The target is a cupin type-2 domain-containing protein from unclassified Bacteroidota.

Target sequence: MKIAGNIFNSSINQNDPSEVFDTLFDGSVKIERILSSGHTTPGGQWYDQPADEWVLLIQGSAKLLFAENEEVTLEAGDYIFIPAHQKHRVSYTSSEPSCIWLAIHGQLKNIFLQK

Starting nanobody, numbered sequentially along the chain: QVQLQESGGGLVMTGGSLRLSCAVSGRTDSVKAAAWFRQAPGKEREFVSGMLFDLGGKYSADSVKDRFTISRDKTKNTVYLQMNSLKPEDTAVYYCAADKGGHKLSGFVPEEMDYWGQGTQVTVSS

Computed backbone of the complex, before any changes:
């Protein structure tokens, strides 16, 4: 069995102003690492996605804003499940330290409800 | 090199509907996201709706309150904006824009879009 990678690998070029996305697995679910540093969703924009998302904040701190002014603060180690079509936006991501996210996308309710 | 061509604008009455099209040509495999922006006279260009091609996620602006829906036909390399329940304040030049990078957390701002169309006029009369 081989180690496939290390989520803390920081070979990312700091000169890139964009968020960095790395696909770790792409199959019945998609697993990605997201690197962000101060990136936020502009005011008045809301994200709506067709798949469920389970997301873990590995490093940094962040805030998610859901409809009806529901704000969730994430510290390193926190994880949250975002159902498909739950509108949300990122209202804060830390830059010192920057954020490392692990996200799983798919029909996760079916997987999580298996018995 | 990518080119964007908008079509479908025109005059429509309040409460009506209109569908804008944005044909994407050239190096289309490099495009990862698309968005619609609009600009009324004397105002700054503002975001309307956007779409990430990989995951199919969509951004929507508060100003259109779910009246507008972005979609994509991959086989035609065309992005659409379905505009319903149109109001006079929706009157503007509508621009299609496209991008090579990811914008999942950062949404869509004009300064970060790589390619722009020339715009199509939408006029909503009372």
């Amino acid at each position: 069995m081989k180690i496939a990678g290390n989520i803390f690998n920081s070979s990312i070029n700091q000169n890139d102003p964009s968020e960095v996305f790395d696909t770790l697995f792409d199959g019945s679910v998609k697993i990605e690492r997201i690197l962000s540093s101060g990136h936020t969703t502009p005011g008045g924009q809301w994200y709506d996605q067709p798949a469920d998302e389970w997301v873990l904040l590995i490093q940094g701190s962040a805030k998610l804003l859901f409809a009806e002014n529901e704000e969730v603060t994430l510290e390193a180690g926190d994880y949250i499940f975002i159902p498909a079509h739950q509108k949300h936006r990122v209202s804060y991501t830390s830059s010192e330290p920057s954020c490392i996210w692990l996200a799983i996308h798919g029909q996760l309710k079916n997987i999580f409800l298996q018995k | 090199q990518v080119q964007l061509q908008e079509s479908g604008g025109g005059l429509v009455m309040t409460g009506g509907s209109l569908r804008l099209s944005c044909a994407v040509s050239g190096r289309t495999d490099s495009v990862k996201a698309a968005a619609w922006f609009r600009q009324a006279p004397g105002k700054e260009r503002e975001f309307v709706s956007g779409m990430l091609f990989d995951l199919g996620g969509k951004y929507s602006a508060d100003s259109v309150k779910d009246r507008f829906t972005i979609s994509r036909d991959k086989t035609k390399n065309t992005v659409y904006l379905q505009m319903n329940s149109l109001k006079p304040e929706d009157t503007a030049v509508y621009y299609c824009a496209a991008d090579k990078g990811g914008h999942k957390l950062s949404g869509f701002v004009p300064e970060e879009m790589d390619y722009w169309g020339q715009g199509t006029q939408v006029t909503v009369s009372s």

All structures and outcomes here are computed predictions, untested by experiment.

The first candidate, Asp54Asn/Tyr59Ile/Leu105Ile, leaves the predicted hold on the target about as it was. Binder residue 54 trades its salt bridge with target Lys30 for hydrogen bonds, Ile59 still meets target Tyr47, and Ile105 still lies against target Val90 and Trp101. The starting design remains the parent, the best design so far and the basis for further edits.

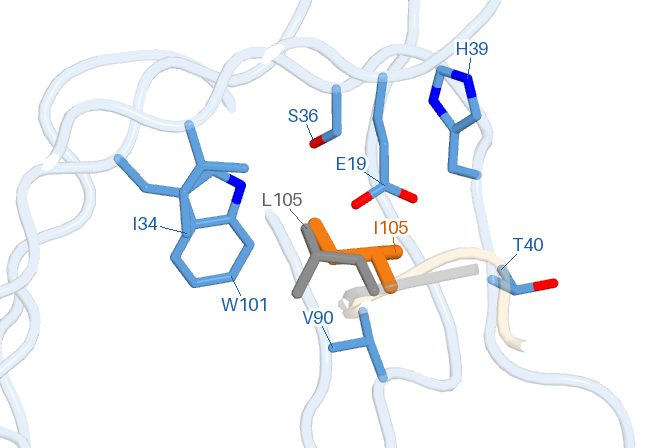
Leu105Ile near target Ile34, Val90 and Trp101, with the old side chain gray, the new one orange and target residues blue. The close-ups each come from a single predicted structure, whose polar contacts are dashed; a bond that most other predictions lack is treated as absent in the text.

Leu105Asn/Gly107Tyr is predicted to bind far less avidly than the parent. In the binder's CDR3 loop, Leu105 had filled a largely hydrophobic pocket, while Gly107 grazed target Pro42 and Gln45. The candidate cannot be placed reliably, and neither edit can be singled out.

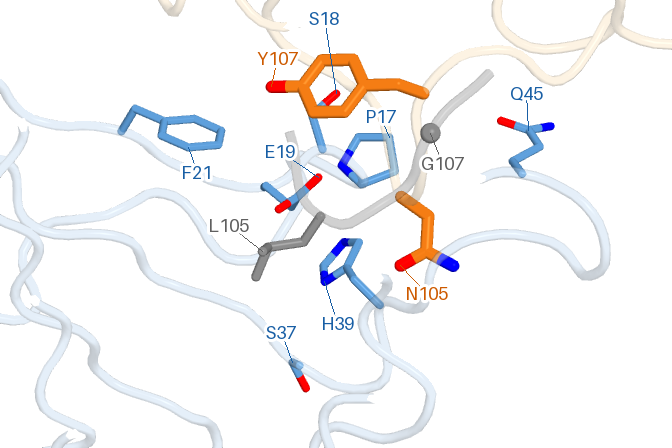
Leu105Asn/Gly107Tyr laid onto the parent's pose, near target Glu19, His39 and Gln45.

Phe108Asn binds far less tightly than the parent in the prediction, with no dependable pose. Binder Phe108 had hydrogen-bonded to target Gln45 through its backbone. Asparagine could do the same, so the ring may matter indirectly, perhaps by supporting the loop.

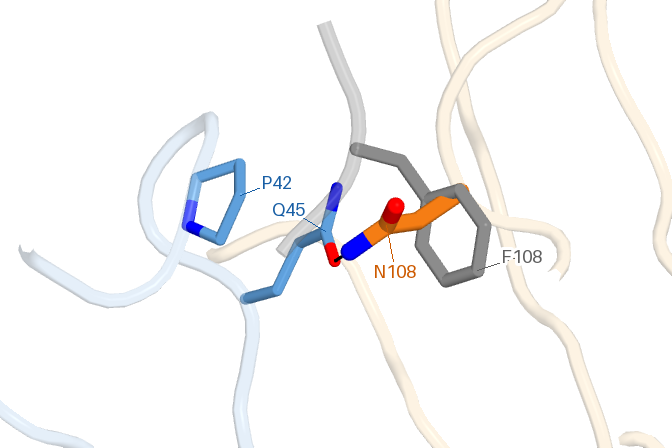
Phe108Asn beside target Pro42 and Gln45.

Gly56Arg/Lys58Arg/Phe108Ile is expected to leave the binder less able to bind. Binder positions 58 and 108 keep their backbone hydrogen bonds. In CDR2, Arg56 gains a salt bridge to target Glu32 but approaches the like charge of target Lys30, and binder Asp54 and Leu55 lose their contacts. These costs may outweigh the new bridge, although the missing ring could also contribute.

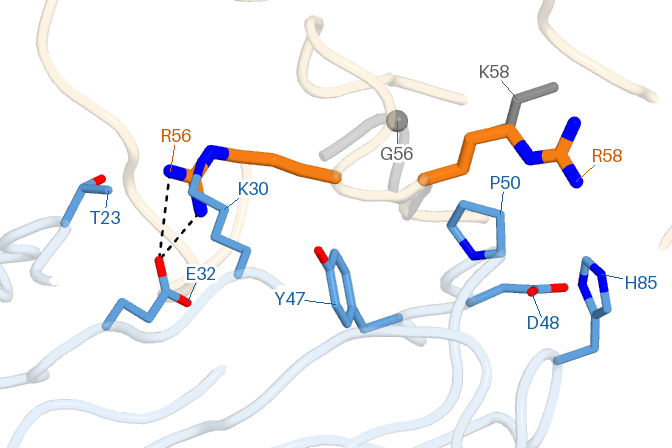
Gly56Arg/Lys58Arg near target Lys30, Glu32 and Asp48.

Gly102Asn/His103Arg/Leu105Asn tightens the predicted hold and becomes the parent. Binder Asn102 and Arg103 only brush the target around Ser18, while Asn105 leaves the pocket for target Pro42. Binder Lys104 also loses its salt bridge to target Glu32. The contacts do not explain the gain.

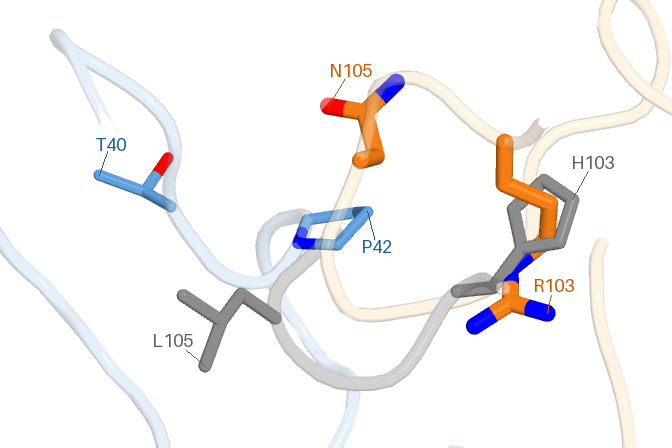
His103Arg/Leu105Asn near target Thr40 and Pro42, with the earlier binder laid onto the candidate's pose.

Ser106His/Gly107Leu/Phe108Gln is expected to bind far less avidly than the parent and finds no convincing placement. Binder Ser106 had hydrogen-bonded to target Glu19 and rested on target Thr41. Enlarging two small residues while removing the neighbouring ring may distort CDR3.

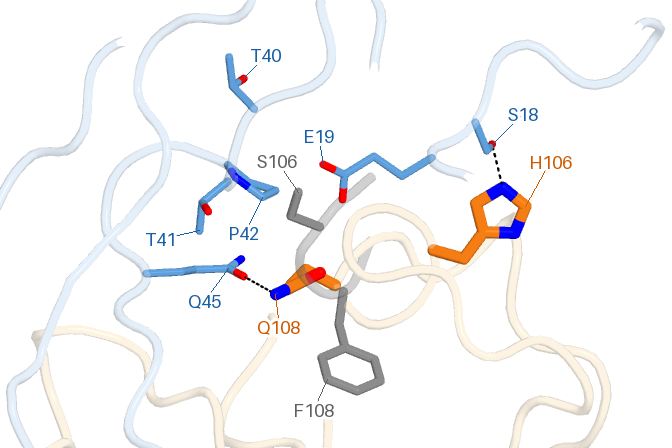
Ser106His/Phe108Gln near target Glu19, Thr41 and Gln45.

Lys58Leu/Arg103Asn/Ser106Gly is computed to bind about as tightly as the parent, which is retained. Binder Leu58 preserves the backbone hydrogen bond to target Asp48, a bond that needs no lysine. Binder Asn103 stays peripheral, and Gly106 gives up the hydrogen bond to target Glu19 without evident net cost.

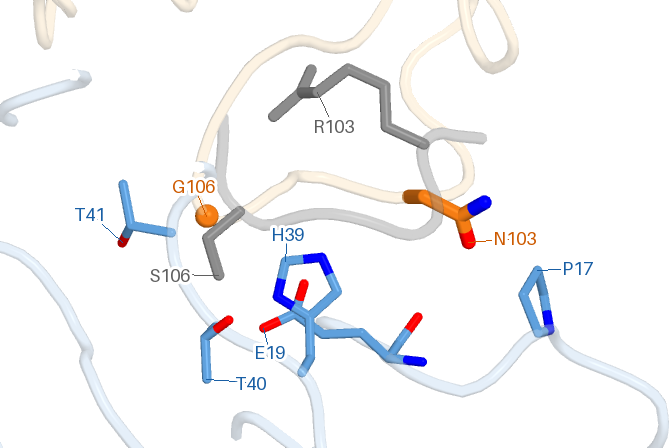
Arg103Asn/Ser106Gly near target Glu19, His39 and Thr41.

Gly57Gln is predicted to leave the binder far less able to bind, with no reliable pose. Binder Gly57 had skimmed the target stretch from Tyr47 to Pro50. There may be no room for a side chain here, or CDR2 may need a backbone shape that glycine adopts most easily.

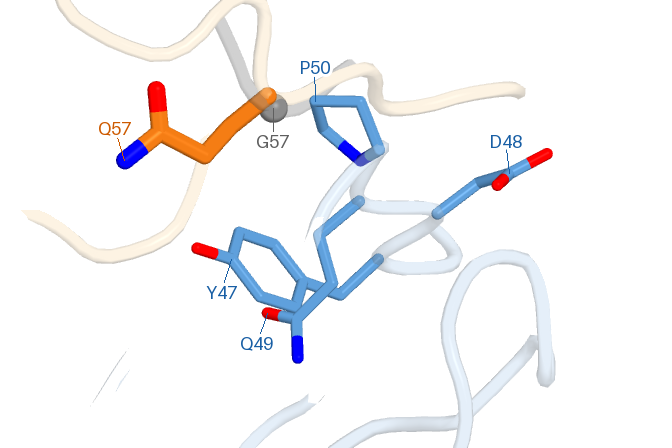
Gly57Gln beside target Tyr47, Asp48, Gln49 and Pro50.

Tyr59Phe/Lys104Arg makes the modelled hold tighter, and both edits are carried forward. Binder Phe59 meets target Thr41 and Tyr47, as tyrosine did. Whereas binder Lys104 lay against target Pro17 and Ser18, Arg104 rests on target Phe21 and Tyr47 and forms a salt bridge with Glu32. Its flat, charged end plausibly suits this aromatic and acidic patch, though neither edit is tested alone. Binder Asn102 also gains contact with target Phe21, and Asn105 hydrogen-bonds to target Glu19.

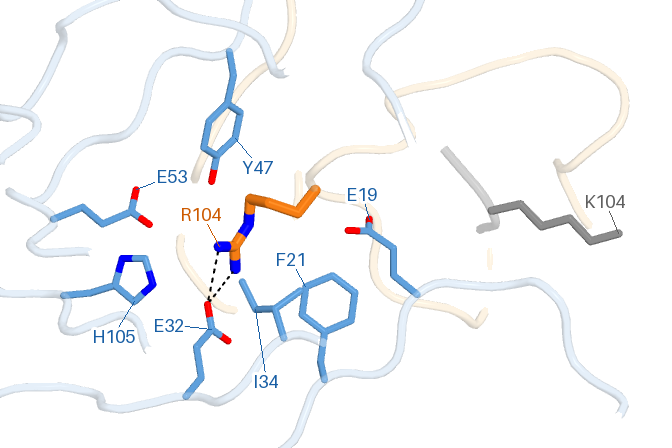
Lys104Arg near target Phe21, Glu32 and Tyr47, with the earlier binder laid onto the candidate's pose.

Asn105Phe is predicted to bind more avidly than the parent and replaces it. Binder Asn105 had made side-chain hydrogen bonds to target Glu19 and Ser36. Phenylalanine gives these up, keeps the backbone bonds to target Glu19 and Thr41, and extends the packing to target Ile34, Ser36, His39, Thr93 and Trp101. Filling the pocket with a nonpolar ring appears to be worth more than the lost polar bonds.

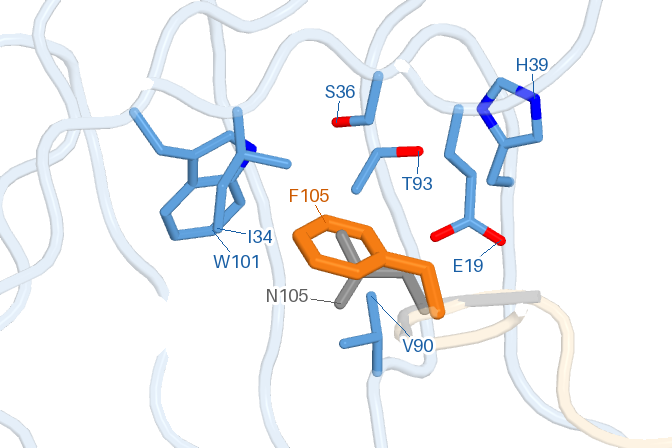
Asn105Phe among target Ile34, Val90, Thr93 and Trp101.

Phe105Tyr is modelled as binding less tightly than the parent. The backbone bonds persist, but the ring no longer lies against target Ser36, His39 or Thr93. The added hydroxyl probably fits poorly or is costly to bury.

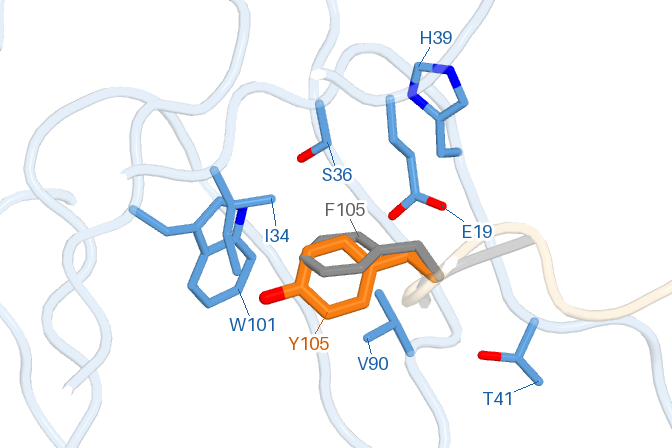
Phe105Tyr among target Ser36, His39, Val90 and Trp101.

Gly57Asn/Gly107Met is expected to leave the binder far less able to bind, and its position on the target is uncertain. Both glycines had made only glancing contact, near target Asp48 and Pro42 respectively. The result fits the earlier sensitivity of binder position 57, though methionine may add its own strain.

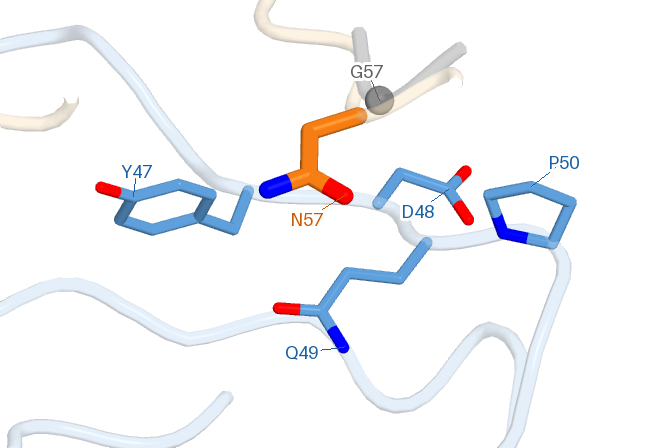
Gly57Asn beside the target stretch from Tyr47 to Pro50.

Phe108Thr leaves the predicted hold far looser than the parent's. The backbone hydrogen bond to target Gln45 survives, so direct contacts do not account for the loss. As with asparagine, a structural role for the phenyl ring is a reasonable inference.

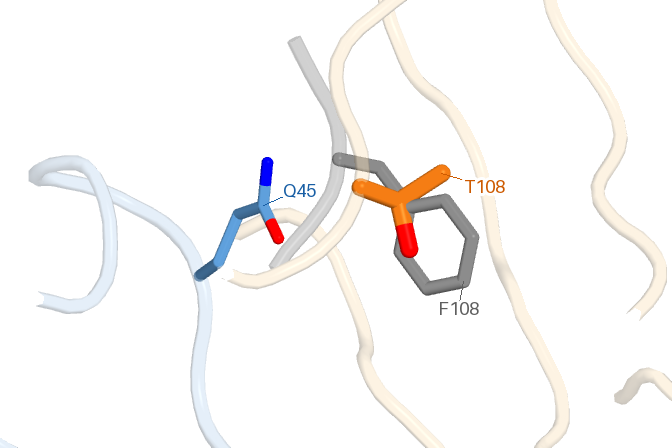
Phe108Thr beside target Gln45.

Leu55Lys is expected to bind about as well as the parent and is not kept. Binder Leu55 had leaned on target Lys30 and His105. Lysine retains the histidine contact and pairs with target Glu32, but sits near the positive target Lys30, while binder Arg104 switches from target Glu32 to Glu53. The gains and costs seem to cancel.

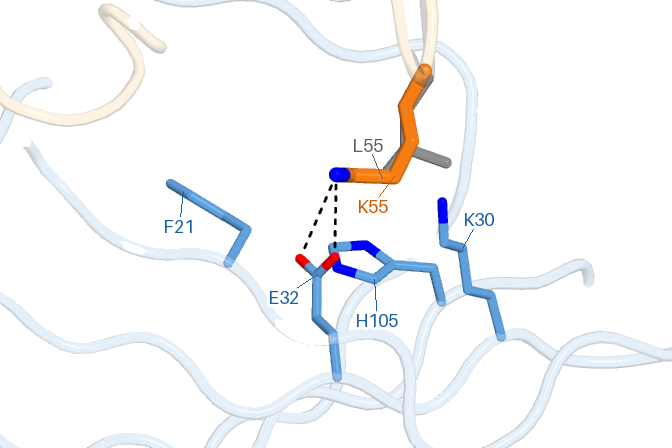
Leu55Lys near target Lys30, Glu32 and His105.

Asn102Gly/Arg104Lys is computed to bind far less tightly than the parent. Binder position 102 loses its packing against target Phe21. Binder Lys104 still reaches that ring but lacks arginine's contacts with target Glu19, Glu32 and Tyr47. Both losses may contribute.

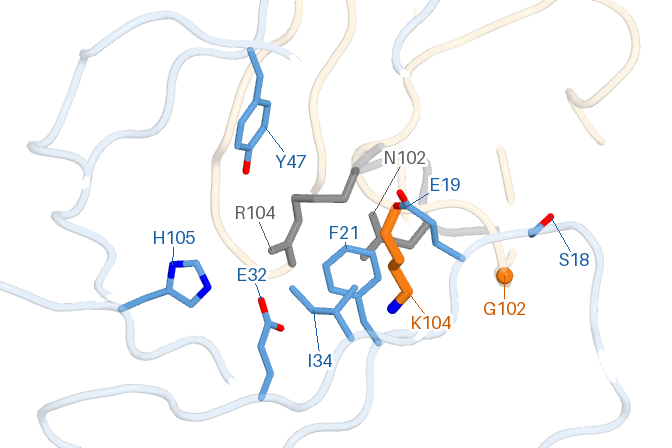
Asn102Gly/Arg104Lys near target Glu19, Phe21, Glu32 and Tyr47.

Asn102Phe/Arg104Lys is predicted to leave the binder less able to bind. Binder Phe102 maintains contact with target Phe21, and Lys104 keeps the aromatic packing but pairs with target Glu53 instead of Glu32. Binder Leu55 loses its contacts. This candidate differs from the preceding one only at 102, so its smaller setback suggests that a side chain there helps.

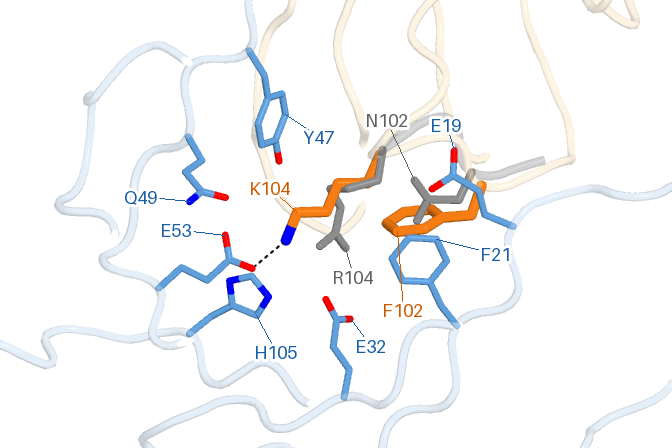
Asn102Phe/Arg104Lys near target Phe21, Glu32, Tyr47 and Glu53.

Lys58Arg/Phe59Val/Phe108Tyr leaves the modelled hold far looser than the parent's. The backbone bonds at binder positions 58 and 108 remain, and Val59 exchanges target Thr41 for Gln45 and Trp46 while keeping Tyr47. These shifts do not readily explain so large a drop. Replacing binder Phe108 is a plausible cause, but it is not isolated here.

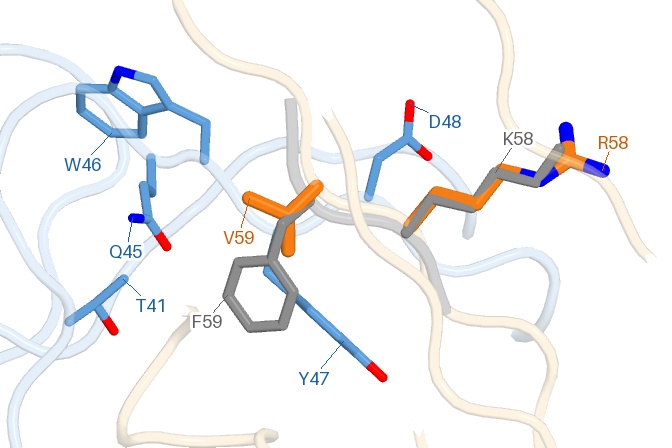
Lys58Arg/Phe59Val near target Thr41, Trp46, Tyr47 and Asp48.

The best design is the parent established by Asn105Phe. Relative to the start it carries Tyr59Phe/Gly102Asn/His103Arg/Lys104Arg/Leu105Phe, and it is predicted to bind far better, with a confidently modelled interface.

Final sequence: QVQLQESGGGLVMTGGSLRLSCAVSGRTDSVKAAAWFRQAPGKEREFVSGMLFDLGGKFSADSVKDRFTISRDKTKNTVYLQMNSLKPEDTAVYYCAADKGNRRFSGFVPEEMDYWGQGTQVTVSS

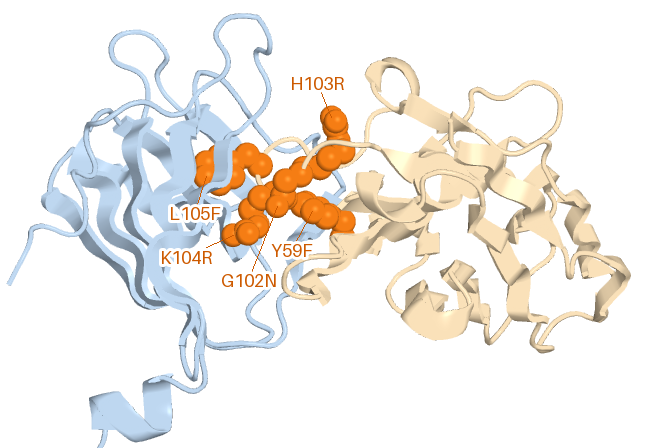
The final complex, with the target pale blue, the binder pale orange and side chains that differ from the start as orange spheres.

The predictions favor a binder whose CDR3 places phenylalanine at 105, in preference to asparagine or tyrosine, in the pocket lined by target Ile34, Val90 and Trp101. Beside it, they favor arginine at 104 against target Phe21, Tyr47 and Glu32, and a side chain at 102 that reaches target Phe21, although that evidence comes from combined edits. A second stretch of the interface rests on backbone hydrogen bonds from binder positions 58, 60 and 62 to target Asp48, Trp46 and Gly44, with a hydrophobic residue at binder position 59 against target Tyr47.

The predictions also favor keeping binder Gly57 and Phe108, whose modest contacts understate their importance. Bulky replacements for binder Gly107 are best avoided too, though they are only tried alongside other edits. Extra positive charge at binder positions 55 or 56 brings no predicted gain, perhaps because reaching target Glu32 also means approaching target Lys30.